The target was the phosphocarrier protein HPr from Hungatella.

Target sequence: MQMARTRLLEDLHARPAIRFSKICSGFQSEVKIITENGSVLDGKNFIELLGKYAKKGQEIIVISEGKDEREALQAAMAFLKGE

Starting nanobody, numbered sequentially along the chain: QVQLVESGGGLVQPGGSLRLSCAASRSIDGVLWMGWYRQAPGKERESVASHMPLGLTYYADSVKGRFTISRDNAKNTVYLQMNSLKPEDTAVYYCTTRRGVYEPPSWGQGTQVTVSS

In silico complex, binder last:
């Protein structure tokens, strides 16, 4: 299991949520987001990401778990940081 | 499973203070998330304050600067210090914890806080 924290640069609304979920779905590892209010979102399910829990300026924690968890976390974090 | 028992609720005047306690039946060291929700009559439960991994502490905007969450891992207890209480803070306060991403949260039975003249 790998985890990192970041502050969201933008709301995970439709286009960012779809792109994020596609990035996460390219890995075998699970990718989860923990939001400030304690919600756990599946990073591969853009419908869950479209909820009102992942807003600009909020701190989140990204968790990856699986055989490619390091690579999955790195890709997820690069996207969230605008890289 | 973890059992959570809240205490410290009661009736206070506006501007007053209360300290809520939540005793856990198992170690709270290393849990994914532990904190407080509240539910006012006719409203949905809302997150109030929580401890999260990697040193994150969350507060709802409505309580920032007035409420402080803290914990004592040796006693398996989390606290909510509530200062400058307002009638809008009237609710049942629930302690809750989540041990992992695949496990559902555990909830206490709640403690009533009433802020009224």
């Amino acid at each position: 299991m790998q985890m990192a924290r970041t502050r969201l640069l933008e709301d995970l609304h439709a286009r960012p949520a779809i792109r994020f979920s596609k990035i996460c779905s390219g890995f075998q590892s699970e990718v989860k987001i923990i939001t400030e209010n304690g919600s756990v979102l599946d990073g591969k399910n853009f419908i869950e990401l479209l909820g009102k829990y992942a807003k600009k300026g909020q701190e989140i924690i990204v968790i990856s778990e699986g055989k490619d968890e390091r690579e999955a976390l790195q890709a997820a974090m690069a996207f969230l940081k605008g890289e | 499973q973890v059992q959570l028992v809240e205490s410290g609720g009661g009736l206070v005047q506006p501007g007053g203070s209360l300290r809520l306690s939540c005793a856990a039946s198992r170690s709270i060291d290393g849990v994914l998330w532990m904190g407080w929700y509240r539910q006012a009559p006719g409203k949905e439960r809302e997150s109030v304050a929580s401890h999260m991994p990697l040193g994150l502490t969350y507060y709802a905007d409505s309580v920032k600067g007035r409420f402080t969450i803290s914990r004592d891992n040796a006693k398996n207890t989390v606290y909510l210090q509530m200062n400058s209480l307002k009638p809008e803070d009237t609710a049942v306060y629930y302690c809750t914890t989540r041990r992992g991403v695949y496990e559902p949260p555990s909830w206490g039975q709640g403690t009533q806080v009433t802020v009224s003249s």

All structures and binding changes described here were predicted by computer, not measured in the lab.

## Mutant 1: L32M, P53Y, L54I

L32M, P53Y and L54I versus the starting design: predicted binding was far weaker. Originally, L32 in the binder's CDR1 rested on target I34. In CDR2, P53 met target I61, while L54 lay across target M3, A4 and R5. The mutant could not be placed reliably on HPr, so no single mutation could be blamed. The starting design remained the parent, the best design so far.

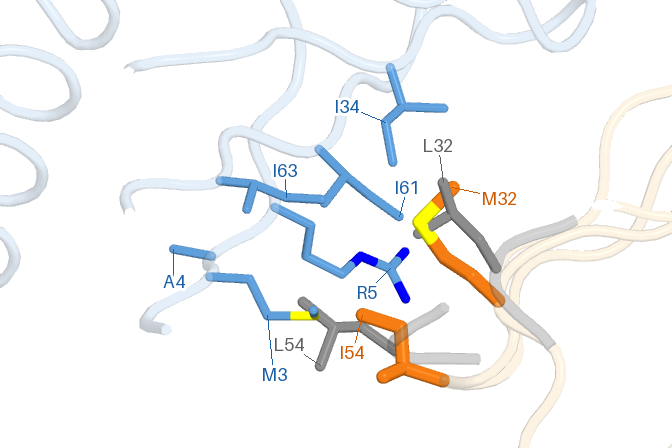
L54I and L32M laid onto the parent's pose near target M3, R5 and I34, with old side chains gray, new ones orange and target residues blue. Here and below, any dashes link polar atoms that lie close in one sampled model; a bond that most other predictions lack is treated as absent in the text.

## Mutant 2: W33Y, P53V, L56A

The W33Y, P53V and L56A mutant was predicted to bind about as well as the parent. In CDR1, tyrosine kept tryptophan's contact with target G38 and added N37. In CDR2, valine reached target M3 as well as I61, while the shorter alanine lost I61 but kept R5 and E59. New hydrogen bonds elsewhere brought no net benefit, and the parent stayed.

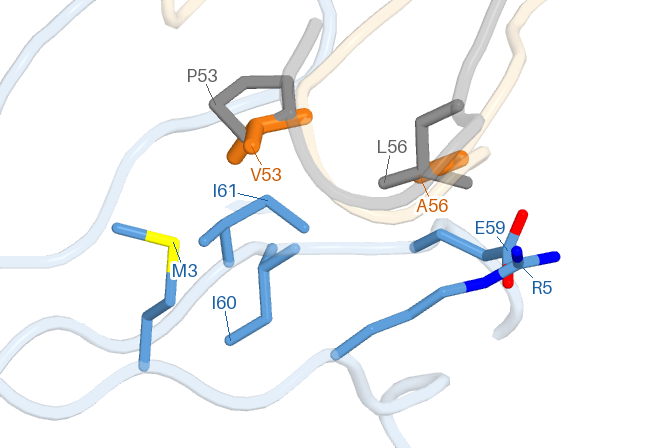
L56A and P53V beside target M3, R5, E59 and I61.

## Mutant 3: T57I, P105L

T57I and P105L made predicted binding stronger, and both were carried forward. Binder position 57, in CDR2, had no consistent target contact before or after, and the new CDR3 leucine only grazed target G38. Elsewhere, binder W33 and R98 gained hydrogen bonds to the target backbone at E36 and G38, although binder L54 lost its bond to target R5. The benefit may have been indirect, through a shift in how the loops sat.

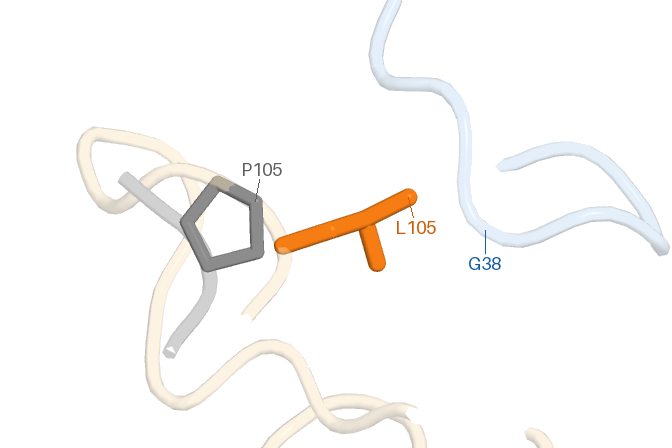
P105L next to target G38.

## Mutant 4: L56A

L56A versus the new parent: about equivalent in predicted binding. The CDR2 leucine had touched target R5, E59 and I61, whereas alanine reached only R5. Those extra contacts apparently contributed little overall. The parent was retained.

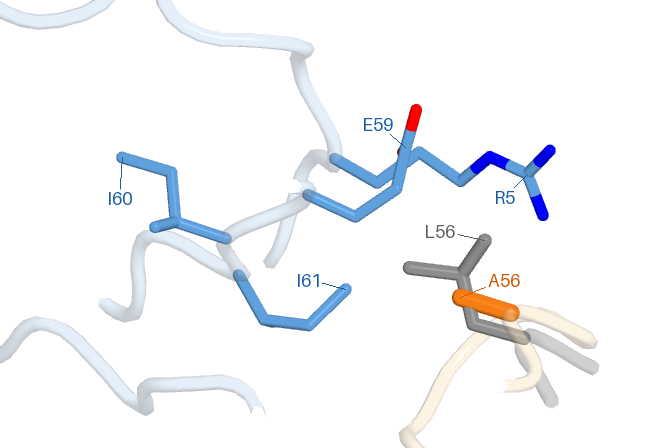
L56A with target R5, E59, I60 and I61.

## Mutant 5: L56M

The L56M mutant was predicted to bind more weakly than the parent and was dropped. Methionine met the same target residues as leucine, R5, E59 and I61, so its own contacts did not explain the decline. Its longer chain may have disturbed its neighbors: despite gains elsewhere, binder M52 lost target T35 and binder L54 lost target I61.

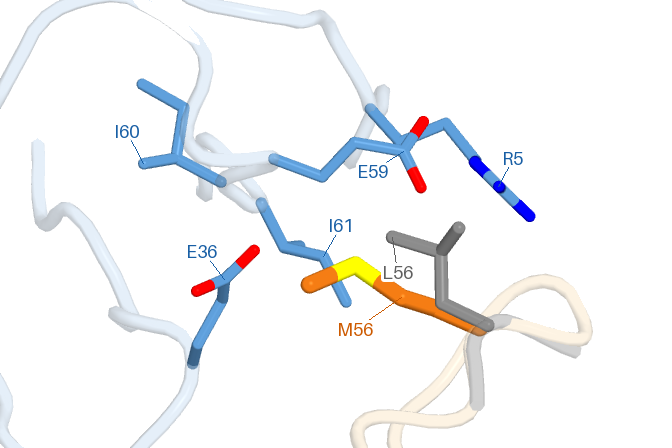
L56M among target R5, E36, E59 and I61.

## Mutant 6: M52T

M52T made predicted binding far weaker. The parent's CDR2 methionine lay against target T35 and E36, but with threonine no dependable binding arrangement emerged. Threonine is short, branched and polar, and probably could not fill the space that a long, flexible methionine occupied. Methionine stayed.

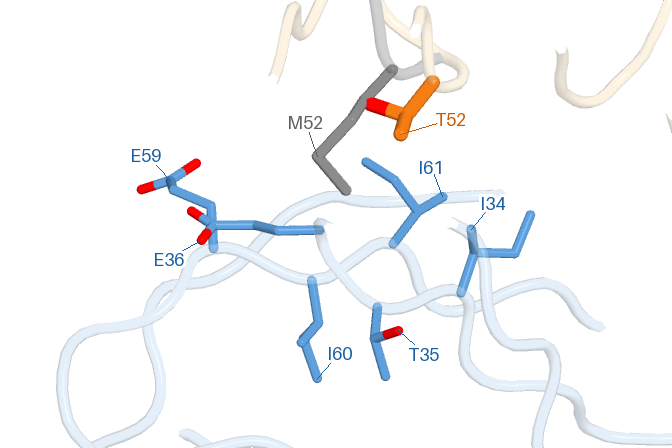
M52T near target I34, T35, E36 and I61.

## Mutant 7: P53A, Y58F, R98W

P53A, Y58F and R98W versus the parent: far weaker in the prediction, so none was kept. In CDR2, alanine met target M3 instead of I61, and phenylalanine added target N37 to the existing E36 contact. In CDR3, tryptophan spread over target K32, I34, V40 and I63 but gave up arginine's hydrogen bond to the G38 backbone. Binder W33 also lost its bond to target E36. Broader packing may not have repaid those polar losses, though the mutations' effects could not be separated.

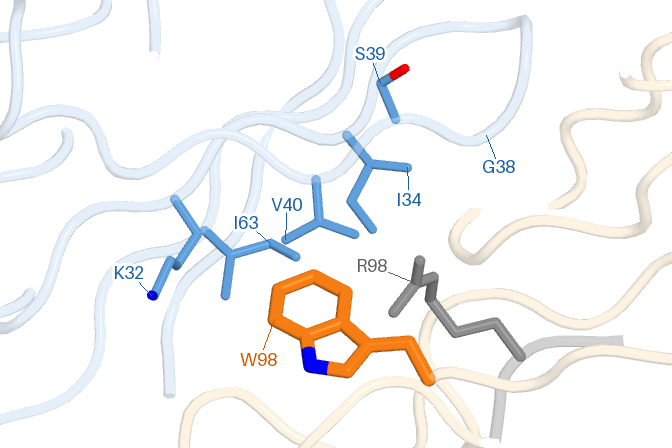
R98W beside target K32, I34, G38, V40 and I63.

## Mutant 8: Y58F

With Y58F alone, mutant and parent were predicted to bind about equally. Both rings at this CDR2 position leaned on target E36, suggesting that tyrosine's hydroxyl group did little. The parent was unchanged.

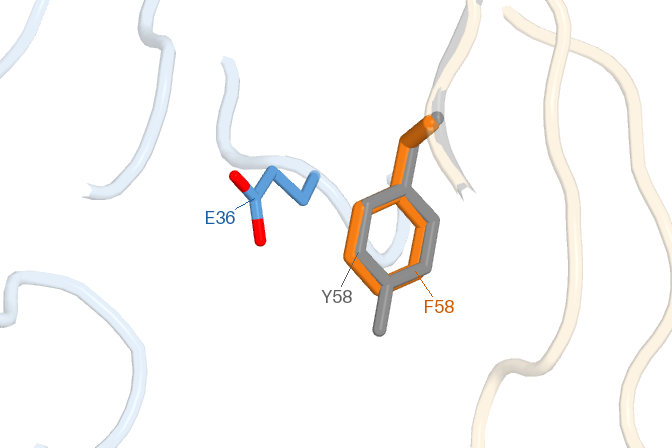
Y58F next to target E36.

## Mutant 9: L56Q, Y58F, V101F

L56Q, Y58F and V101F weakened predicted binding and were discarded. Glutamine hydrogen-bonded to target R5 but lost leucine's contacts with E59 and I61, while binder F58 stayed on target E36. In CDR3, valine had only brushed target V40 and I63, and the larger phenylalanine pressed against M1, K32 and I63. Since Y58F alone had been neutral, the cost more likely came from one or both of the others.

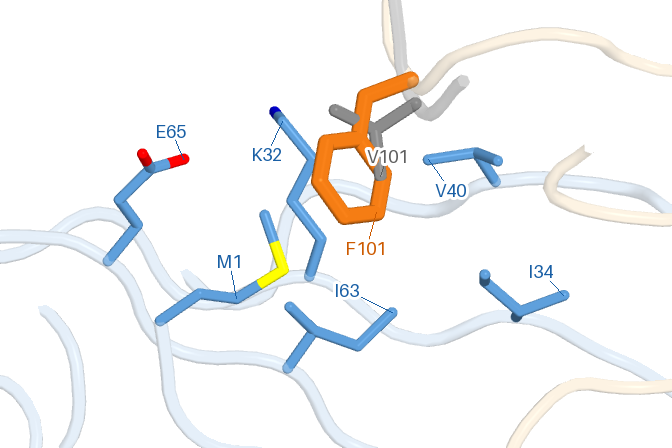
V101F among target M1, K32, V40 and I63.

## Mutant 10: M52H

M52H versus the parent: much weaker predicted binding. Methionine had nestled against target T35 and E36, and the histidine mutant, like the threonine one, had no trustworthy placement on HPr. A rigid polar ring seemed a poor substitute for a pliable nonpolar chain, and methionine stayed again.

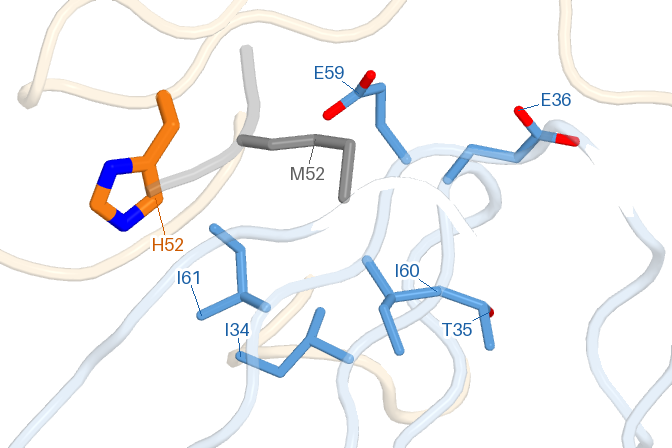
M52H laid onto the parent's pose near target I34, T35, E36 and I61.

## Mutant 11: Y58N

The Y58N mutant was predicted to bind more tightly and became the parent. Asparagine touched target E36 just as tyrosine had, but its neighbors rearranged. Binder M52 left target E36 for the hydrophobic I34 and I61, binder W33 settled against target E36, and binder P53 lost target I61. The smaller side chain may have allowed methionine to find more suitable partners.

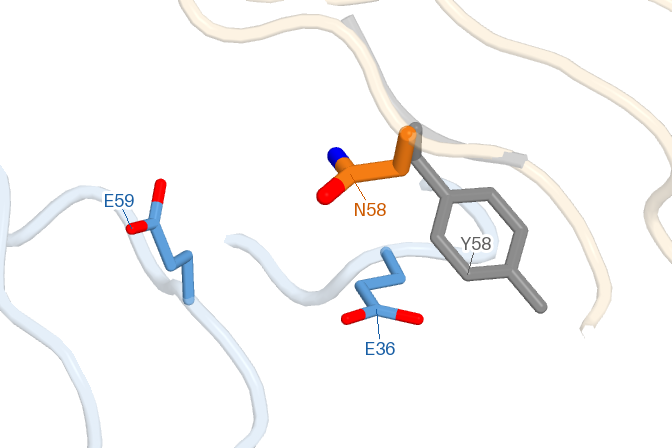
Y58N beside target E36 and E59.

## Mutant 12: W33F

W33F made little difference to predicted binding and was not adopted here. Phenylalanine lacks tryptophan's ring NH, and it lost both the hydrogen bond and the packing at target E36. It still covered target N37 and G38, which suggested that the aromatic surface was enough at this CDR1 position.

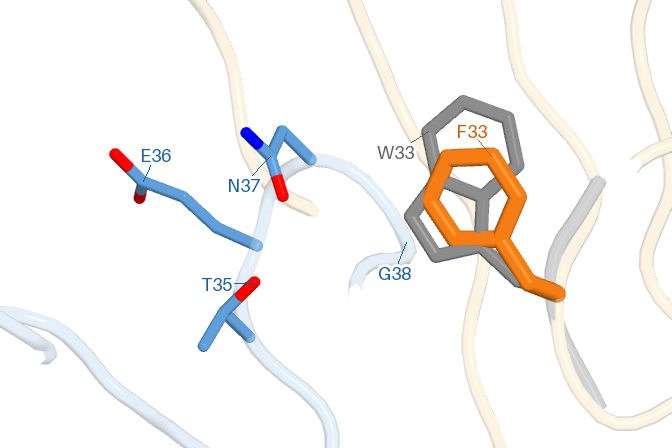
W33F with target E36, N37 and G38.

## Mutant 13: W33F, P53V, L56A

W33F, P53V and L56A versus the parent: stronger predicted binding, and all three were carried forward. Phenylalanine again covered target N37 and G38. Valine added target I61 to proline's contact with M3, while alanine let go of I61. Nearby, binder N58 gained a hydrogen bond to the backbone of target E59.

Valine's branched hydrocarbon suits methionine and isoleucine partners, and the other two mutations had each been neutral alone. However, P53V was never isolated, and a similar trio had made no difference in mutant 2, so the credit belonged to the combination in this parent.

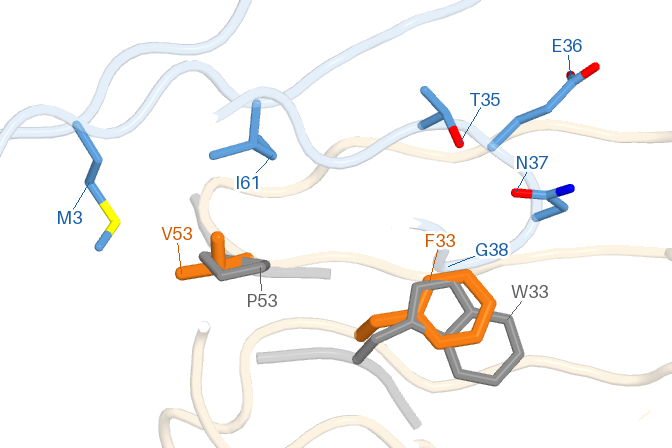
W33F and P53V near target M3, N37, G38 and I61.

## Mutant 14: N58Y

The N58Y mutant was predicted to bind less tightly than the parent. Restoring tyrosine kept the contact with target E36 but removed the packing and backbone hydrogen bond at E59. Binder M52 also slid from target I34 and T35 back to E36. This supported the idea that asparagine helped position its neighbors, and it was kept.

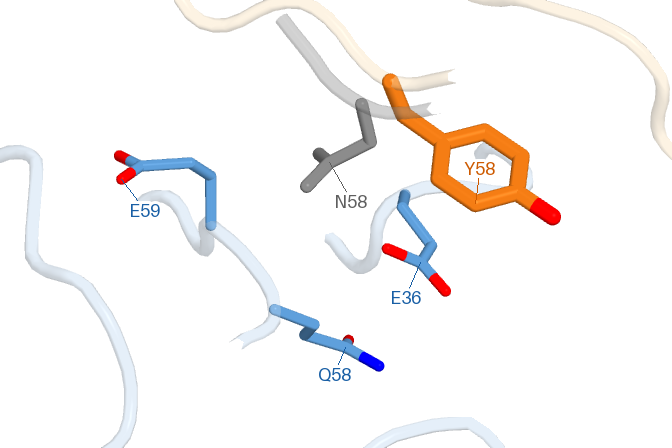
N58Y beside target E36, Q58 and E59.

## Mutant 15: V53F, G55W

V53F and G55W made predicted binding far weaker, and neither was kept. Phenylalanine held on to target M3 but lost valine's contact with I61. Tryptophan preserved glycine's backbone hydrogen bond to target R5 without adding any packing. Two large rings may have crowded CDR2, or the loop may have needed glycine's flexibility.

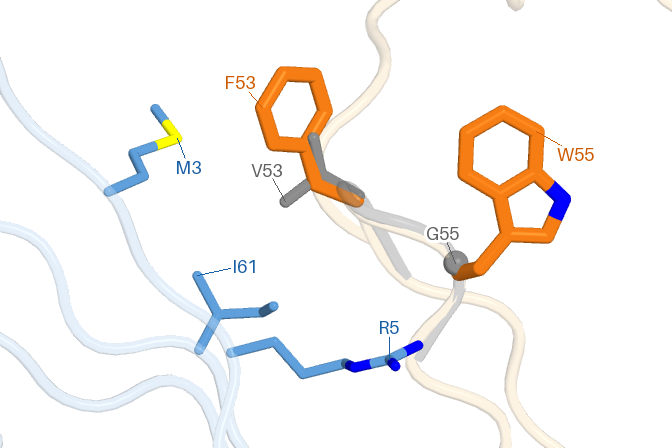
V53F and G55W with target M3, R5 and I61.

## Mutant 16: R99Y, G100S, P104G

R99Y, G100S and P104G versus the parent: stronger in the prediction, making this the new parent. None of these CDR3 positions touched HPr consistently, before or after. Binder V101, however, traded target I63 for I34 and V40, and binder M52 gained target I60. Changing glycines and prolines alters the shapes a loop can adopt, so the trio may have worked by repositioning CDR3.

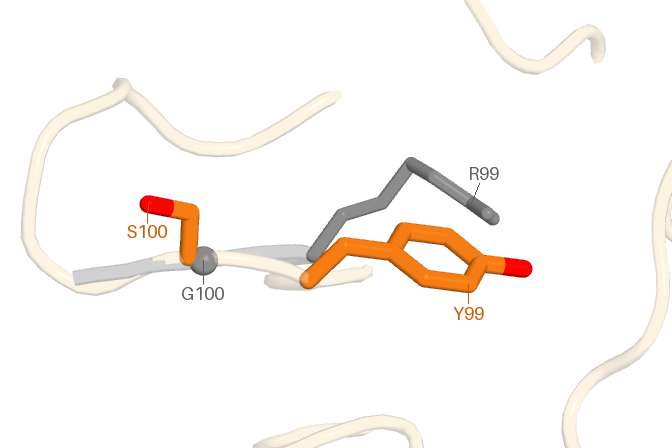
R99Y and G100S, with no target residue close enough to be drawn.

## Mutant 17: L54N

The L54N mutant was predicted to bind far more weakly than the parent. Leucine had lain across target M3, A4, R5 and I61. Asparagine, similar in size but polar, kept the backbone hydrogen bond to R5 and lost all that packing. Neighboring binder G55 also lost its bond to target R5. Leucine's nonpolar surface appeared to anchor this part of CDR2, and it stayed.

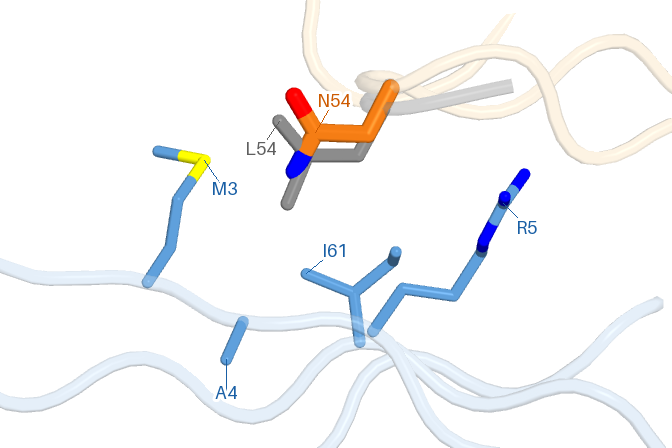
L54N beside target M3, A4, R5 and I61.

## Mutant 18: F33Y, N58F

F33Y and N58F left predicted binding about the same, so the parent stood. Tyrosine still covered target N37 and G38 and added a hydrogen bond to the N37 backbone. Phenylalanine kept target E36 but lost asparagine's hold on E59. A gain and a loss may have canceled, though neither mutation was tested alone.

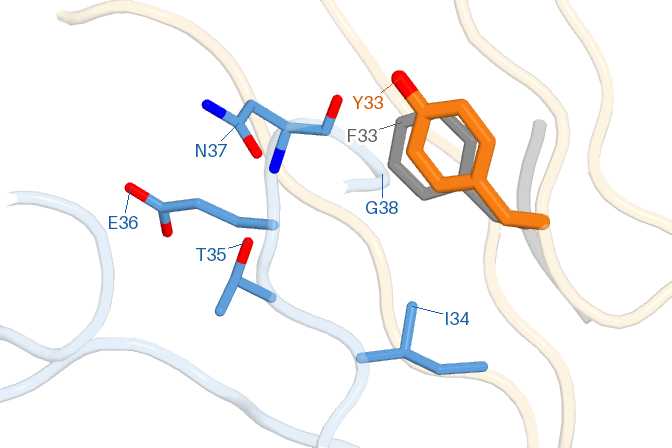
F33Y near target E36, N37 and G38.

## The best design

Mutant 16 was the best overall, with far stronger predicted binding than the starting design and a confidently modelled interface. It carried W33F, P53V, L56A, T57I, Y58N, R99Y, G100S, P104G and P105L.

Final sequence: QVQLVESGGGLVQPGGSLRLSCAASRSIDGVLFMGWYRQAPGKERESVASHMVLGAINYADSVKGRFTISRDNAKNTVYLQMNSLKPEDTAVYYCTTRYSVYEGLSWGQGTQVTVSS

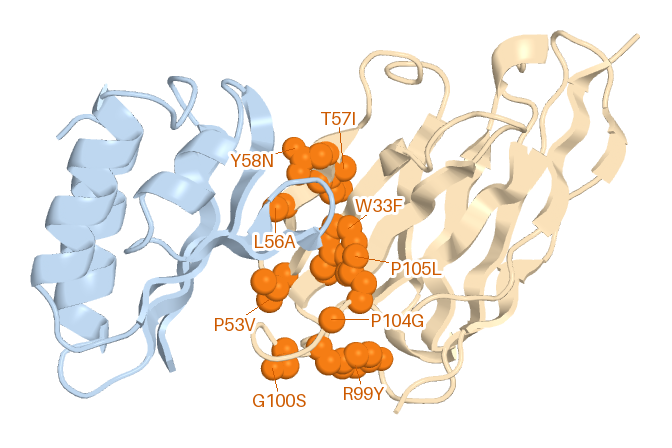
The final complex, with HPr in pale blue, the nanobody in pale orange and side chains that differ from the start as orange spheres.

## What HPr wants from a binder

The predictions favored a CDR2 with medium-sized nonpolar side chains against the target's strands. Binder M52 lay on target I34, T35, I60 and I61, and binder L54 on target M3, A4, R5 and I61. These two had the clearest support from single mutations. Valine fitted between them at binder position 53, and the backbones of L54 and G55 hydrogen-bonded to target R5. Alanine sufficed at binder position 56, while at 58 asparagine, able to reach the target E59 backbone, was preferred to tyrosine.

Around target N37 and G38, the predictions accepted tryptophan, phenylalanine or tyrosine at binder position 33. Binder Y37, S50 and R98 supplied hydrogen bonds to the target backbone from E36 to G38. Binder L32 and V101 added nonpolar cover on target I34, and binder Y102 bonded to target E30 and E65. Groups of loop mutations with little direct contact also improved predicted binding.

The predictions argued against polar replacements at binder positions 52 and 54, and against methionine at 56. New aromatic rings at 53, 55, 98 and 101 also looked risky, although each was tried only alongside other mutations.